Client: The target is a SLAP domain-containing protein from Bacillaceae.

Its sequence: MQKLAFESAWDRTLAEKDRHEIERVFSGIHAEGKEGYQAVLLKTAFNHKREFLITVLLNNYSKIPMSLLGKKVVYKEKNRTIGEFESAYTLEIPAETSMPWTFIFPAGSLIDPLDGDSGELIIS

The starting minibinder: HLSDQELYERGTQWILDDLDTIGVGEGFAFALAVNSARHRYPDISEEVLDKVIDRVKEVLAAR

Predicted structure:
């Protein structure tokens, strides 16, 4: 059965409304019969160093832990690749577990301007 | 290597600068800023990060 978990710093920093939003998104996933992993977009922002921050709910539907280390991370809007990088994050998502996480694209690494509409983060 | 005191000071300021840019009222703003600081300062310990988080909350509450 899919579980929702929070890394400790997330537990300390989530506003009540944001935790409820994550819980609402989690309640709407359809984990039955799914395999592999997926990211559900929660929020994007640019920080004070012009890095592009993408917060997602990471869903590991598999029965084995998922490591982010070495994964290719791609952000797309309307089938356009906006940016990509190889993850150096050491986070491991337990089997059948969903966790929020923020991916950070370096300043100047985006290939194309954002529209700000529906985007998709793909991890492979 | 930055000392724990330097990590505390720089991490706190990084988060405040991020919140100023992102907007403190935007969804997930605090969590985004904290994770950005952890990325910038990967040597920050859990103990120092707890203090940074508490300090930022104090600063925000005083505004």
């Amino acid at each position: 059965m899919q579980k929702l978990a929070f890394e400790s710093a997330w537990d300390r920093t989530l506003a009540e409304k944001d935790r409820h939003e994550i819980e609402r998104v989690f309640s709407g996933i359809h984990a039955e019969g799914k395999e592999g992993y997926q990211a559900v977009l929660l929020k994007t922002a640019f920080n004070h160093k012009r890095e592009f921050l993408i917060t997602v709910l990471l869903n590991n539907y598999s029965k084995i832990p998922m490591s982010l280390l070495g994964k290719k991370v791609v952000y797309k809007e309307k089938n356009r690749t906006i940016g990509e990088f190889e993850s150096a994050y050491t986070l491991e998502i337990p089997a059948e577990t969903s966790m929020p996480w923020t991916f950070i694209f370096p300043a100047g690494s985006l290939i194309d301007p954002l529209d700000g509409d529906s985007g998709e983060l793909i991890i492979s | 290597h930055l000392s724990d005191q330097e990590l505390y000071e720089r991490g706190t300021q990084w988060i405040l600068d991020d919140l100023d840019t992102i907007g403190v009222g935007e969804g997930f703003a605090f969590a985004l800023a904290v994770n950005s600081a952890r990325h910038r300062y990967p040597d920050i310990s859990e103990e120092v990060l707890d203090k940074v988080i508490d300090r930022v909350k104090e600063v925000l509450a005083a505004r």

Consultant: All structures and binding outcomes here are computed predictions, not laboratory measurements.

Client: What does p.Ile22Trp/p.Arg38Ile/p.His39Val do?

Consultant: In the starting binder, Ile22 touches target Ala45, Arg38 pairs with target Glu7 and rests on Ala9, and His39 meets target Ile104. The mutant's predicted binding is weaker. Trp22 adds target Phe46, Asn47 and Leu53, and Val39 adds Tyr89, but Ile38 cannot form the salt bridge. That loss may outweigh the added packing, though the changes are not separated here.

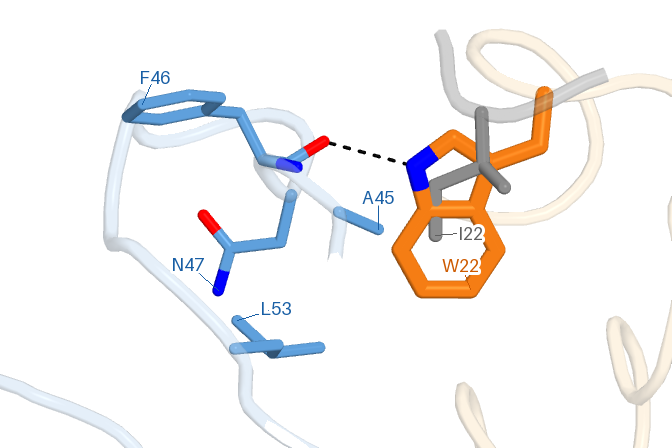
The p.Ile22Trp site, with the old side chain gray, the new one orange, and target Ala45, Phe46, Asn47 and Leu53 blue. Here and below, any dashes link polar atoms that lie close in one sampled model; only those that persist from model to model count as bonds in the text.

Client: What about p.Leu32Tyr?

Consultant: Leu32, in the binder's second helix, lies against target strand residues Leu53 and Thr102. Tyrosine is expected to hurt, despite hydrogen bonding to the backbone of target Lys43 and Thr44. Its rigid, polar-tipped ring may fit this surface poorly.

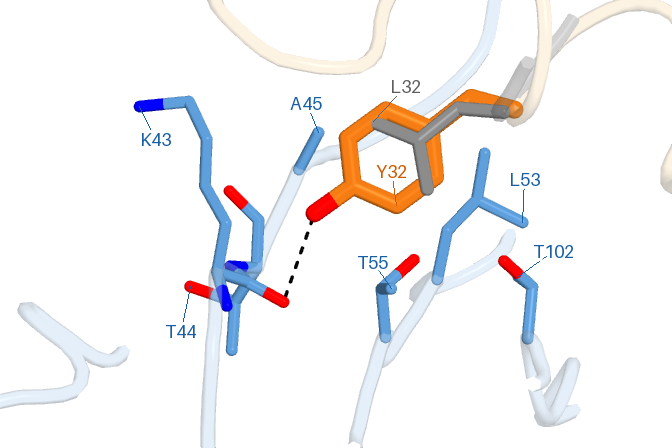
The p.Leu32Tyr site among target Lys43, Thr44, Leu53 and Thr102.

Client: And p.Glu46Lys?

Consultant: Glu46, in the binder's third helix, forms a salt bridge with target Arg12 but also sits near target Glu7. The change is a predicted gain, and this mutant becomes the parent. Lys46 only grazes target Ser8, so the benefit probably comes from removing repulsion between the glutamates. Binder Asn35 also gains a hydrogen bond to target Trp10.

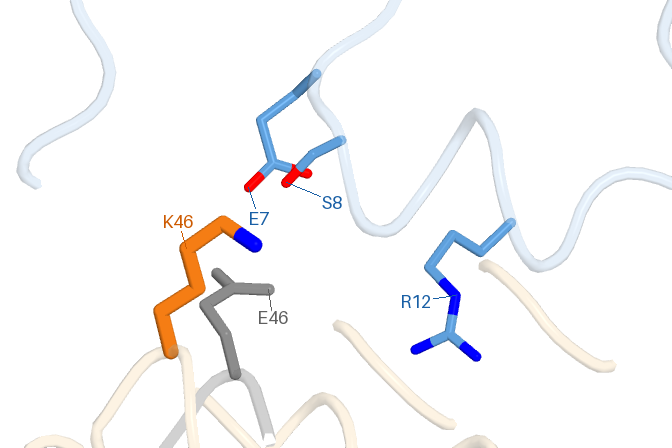
The p.Glu46Lys change near target Glu7, Ser8 and Arg12.

Client: How does p.His39Tyr compare with that parent?

Consultant: Binder His39 leans on target Ile104. Predicted binding is essentially unchanged, so the parent stays. Tyrosine keeps that contact and reaches target Pro106, which apparently adds little.

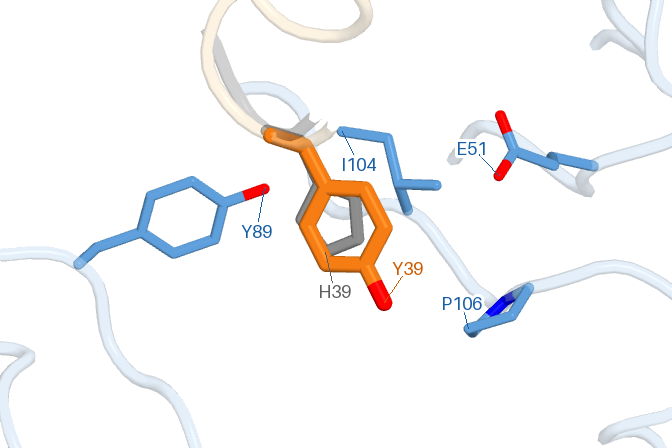
The p.His39Tyr change beside target Ile104 and Pro106.

Client: What happens with p.Trp14Tyr/p.His39Ile/p.Lys57Gln?

Consultant: Binder Trp14 covers target His48 and Lys49, His39 touches Ile104, and Lys57 hydrogen bonds to the backbone of target Arg12, close to its like charge. The predicted loss is large. Yet Tyr14 adds hydrogen bonds to target Asn47 and Glu51, Ile39 reaches Tyr89, and Gln57 bonds to Arg12. Binder Asn35 loses its backbone bond to target Thr102 and its contact with Trp101, which may contribute, but no single change can be blamed.

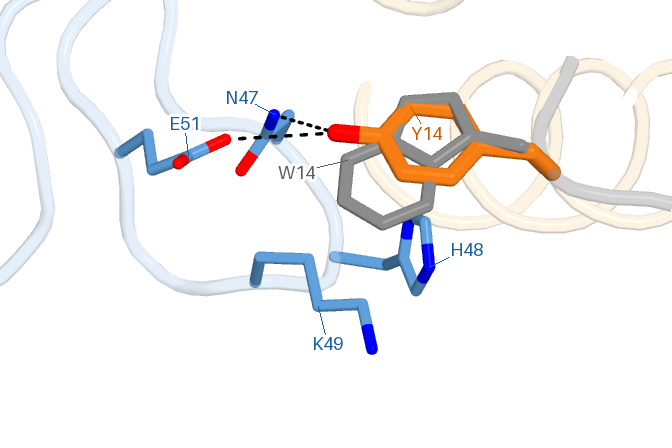
The p.Trp14Tyr site with target Asn47, His48, Lys49 and Glu51.

Client: How about p.Val34Leu?

Consultant: Val34, in the binder's second helix, hardly reaches target Ala9 and Thr13. Leucine is expected to enhance affinity and is carried forward. It settles against both and against target Trp10, suggesting that its extra length fills a gap beside the target helix.

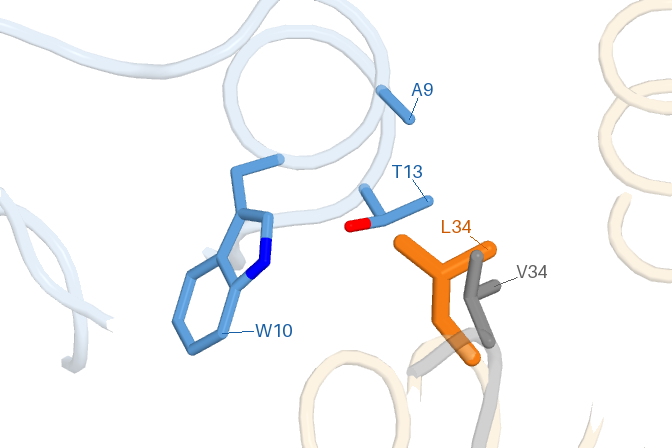
The p.Val34Leu change facing target Ala9, Trp10 and Thr13.

Client: What of p.Phe28Leu/p.Leu32Met/p.Leu34Val?

Consultant: Phe28, in the binder's loop, nestles among target Leu14, Asp18, Glu21, Ile22, Leu42, Lys43 and Thr55. Binder Leu32 touches target Leu53, and Leu34 the helix around Trp10. Predicted binding is about the same, and the parent stays. Leu28 retains only target Asp18 and Thr55, and Val34 draws back, while Met32 reaches target Lys43, Ala45 and Thr55. Methionine may offset the packing lost elsewhere.

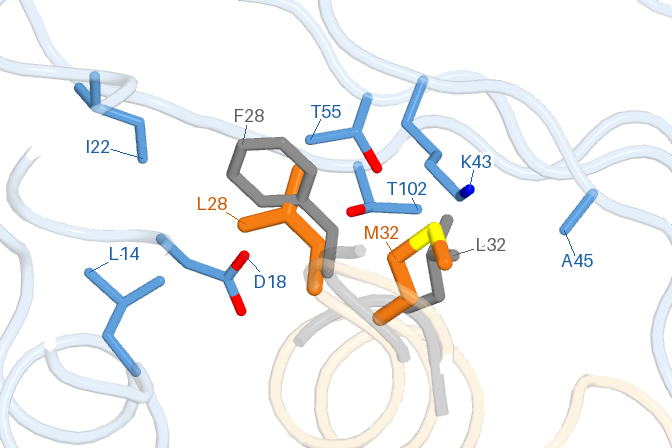
The p.Phe28Leu/p.Leu32Met changes among target Leu14, Asp18, Lys43, Ala45 and Thr55.

Client: And p.Ala31Pro?

Consultant: Ala31, early in the binder's second helix, touches target Trp10. The change is predicted to be neutral and is not kept. Proline adds target Thr13 and Leu14, but binder Leu34 loses Trp10 and Thr13, so the effects may cancel.

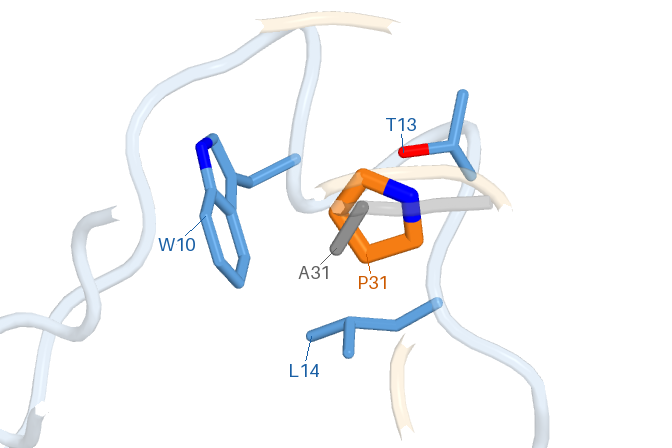
The p.Ala31Pro change beside target Trp10, Thr13 and Leu14.

Client: What does p.Trp14Leu do?

Consultant: Trp14 extends from the binder's first helix over target loop residues His48 and Lys49. Predicted binding is reduced. Leucine keeps only His48, probably because it lacks the breadth to cover both.

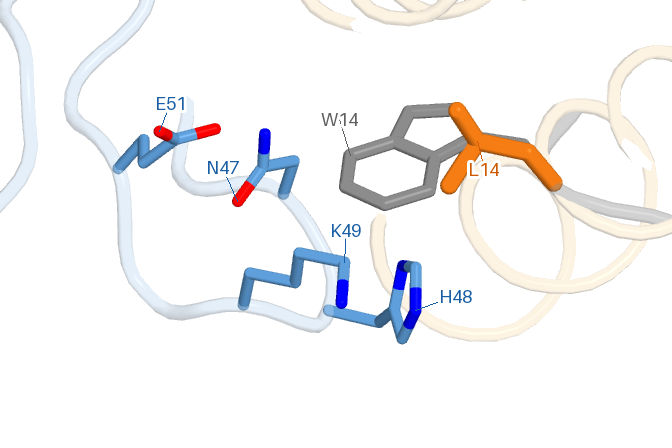
The p.Trp14Leu site near target His48 and Lys49.

Client: How does p.Ala31Pro/p.Leu34Val/p.His39Tyr fare?

Consultant: In the parent, Ala31 touches target Trp10, Leu34 spans target Ala9, Trp10 and Thr13, and His39 meets Ile104. Expected affinity holds level, so the parent remains. Pro31 spreads over target Trp10, Thr13 and Leu14, perhaps making up for the shorter Val34, while Tyr39 stays on Ile104.

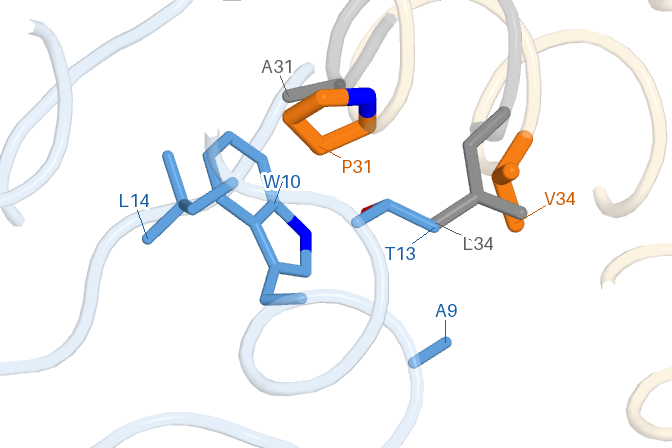
The p.Ala31Pro/p.Leu34Val changes along target Ala9, Trp10, Thr13 and Leu14.

Client: What about p.Arg38Leu?

Consultant: Binder Arg38 forms a salt bridge with target Glu7. Replacing it is expected to reduce affinity. Leucine finds no lasting partner, and binder Asn35 loses its hydrogen bond to target Trp10 and its contact with Trp101. The charge pair may steady this stretch of helix, consistent with the predicted loss in the mutant carrying Ile38.

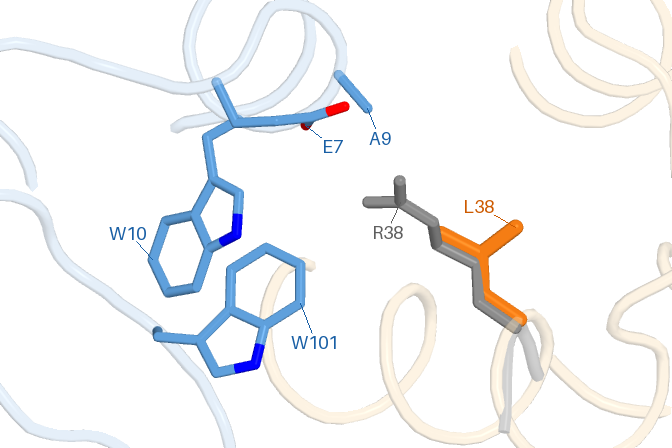
The p.Arg38Leu site with target Glu7, Trp10 and Trp101.

Client: And p.Glu26Pro/p.Phe30Trp/p.Arg38Leu?

Consultant: Binder Glu26 and Arg38 pair with target Lys43 and Glu7, respectively, and Phe30 rests on target Thr13. Predicted binding is much weaker. Trp30 still meets Thr13, but neither Pro26 nor Leu38 can make a salt bridge. The drop exceeds that for p.Arg38Leu alone, possibly because the Lys43 pairing also goes, although proline's stiffness or tryptophan's bulk could contribute.

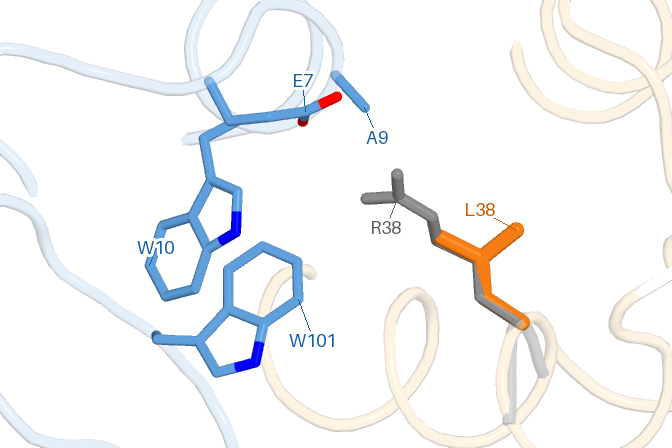
This mutant's p.Arg38Leu change near target Glu7, Ala9, Trp10 and Trp101.

Client: What happens with p.Thr21Gln?

Consultant: Thr21, in the binder's first helix, touches target Asn47 and His48. Predicted binding is practically unchanged, and threonine stays. Glutamine meets the same residues, so its extra length seems to offer nothing.

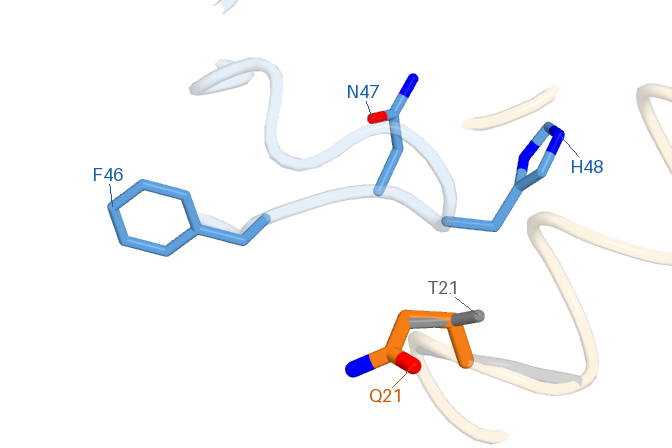
The p.Thr21Gln change beside target Phe46, Asn47 and His48.

Client: How about p.Asp18Asn/p.Asn35Tyr/p.Ile53Tyr?

Consultant: Binder Asp18 hydrogen bonds to target His48, Asn35 bonds to target Trp10 and the Thr102 backbone, and Ile53 lies against target Ala9, Arg12 and Thr13. The combination is expected to hurt badly. The mutant cannot be placed reliably on the target, so its contacts offer no explanation. The tyrosines might crowd the interface, but that is conjecture.

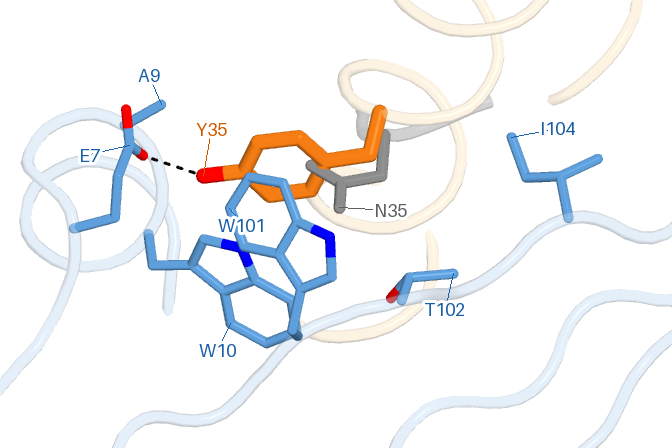
The p.Asn35Tyr site with target Trp10, Trp101 and Thr102.

Client: What does p.Phe28Arg do?

Consultant: Binder Phe28 occupies the patch lined by target Leu14, Ile22 and Leu42. Arginine brings a large predicted loss. It forms a salt bridge with target Asp18 and still touches Leu14, but gives up the ring's other partners. A charge pair apparently cannot replace hydrophobic packing here, whereas nonpolar leucine is tolerated in combination.

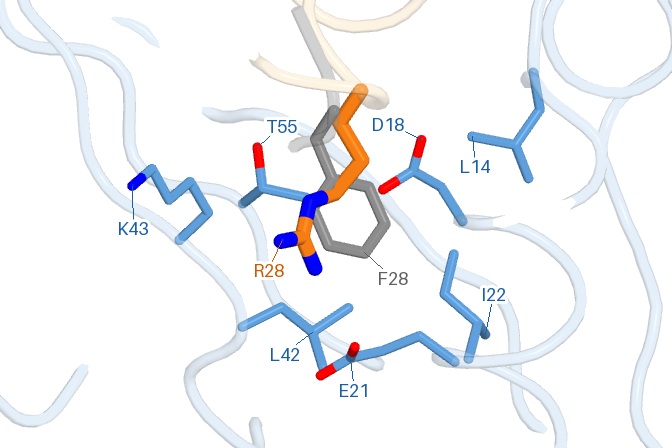
The p.Phe28Arg site among target Leu14, Asp18, Ile22 and Leu42.

Client: And p.Ala31Pro/p.Leu32Met/p.Leu34Val?

Consultant: The parent's Ala31 touches target Trp10, Leu32 meets Leu53, and Leu34 spans Ala9, Trp10 and Thr13. Predicted binding is stronger, and this mutant becomes the parent. Pro31 covers target Trp10, Thr13 and Leu14 as Val34 recedes, and Met32 stretches across target Lys43, Ala45, Leu53, Thr55 and Thr102. Since Pro31 and Val34 give no predicted gain alongside Tyr39, flexible methionine plausibly matters, but it is never tested alone.

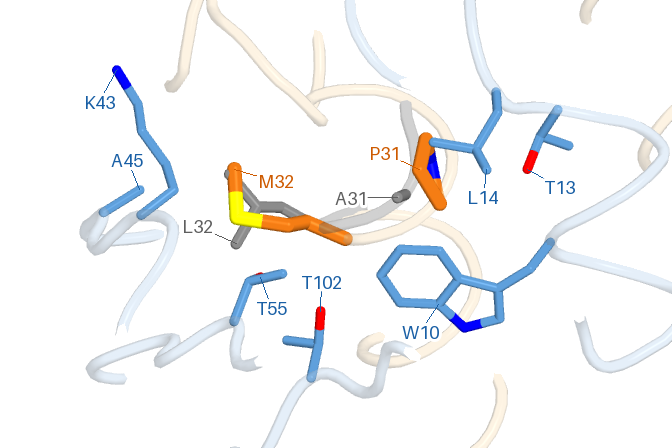
The p.Ala31Pro/p.Leu32Met changes against target Trp10, Thr13, Leu14, Lys43, Thr55 and Thr102.

Client: Which design ranks highest overall?

Consultant: That mutant, which differs from the start by p.Ala31Pro/p.Leu32Met/p.Glu46Lys, with position 34 back to valine. Its predicted binding is far stronger than the starting binder's, and its interface is modelled with confidence.

Its sequence: HLSDQELYERGTQWILDDLDTIGVGEGFAFPMAVNSARHRYPDISKEVLDKVIDRVKEVLAAR

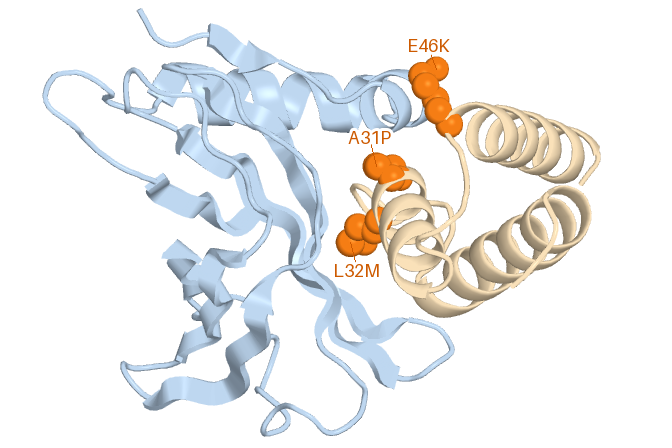
The whole final complex, with the target pale blue, the binder pale orange, and side chains that differ from the start as orange spheres.

Client: So what does this target want from a binder?

Consultant: The predictions favor a nonpolar center: binder Phe28 in the patch around target Leu14, Ile22 and Leu42, and close packing on the target helix bearing Trp10 and Thr13. Leu34 can supply that packing, but the preferred combination is Pro31 and Val34, with Met32 lying across the target strands.

Around that center, they favor a broad Trp14 over target His48 and Lys49, a positive Arg38 opposite target Glu7, and lysine over glutamate at binder position 46. The top design also keeps the polar contacts of binder Asp18, Glu26 and Asn35, though none is tested alone. Binder positions 21 and 39 accept glutamine and tyrosine, respectively, without predicted benefit.

The predictions argue against arginine at binder position 28, tyrosine at 32, leucine at 14 and a nonpolar residue at 38. Extra contacts alone are a poor guide, since several mutants add them and still have weaker predicted binding.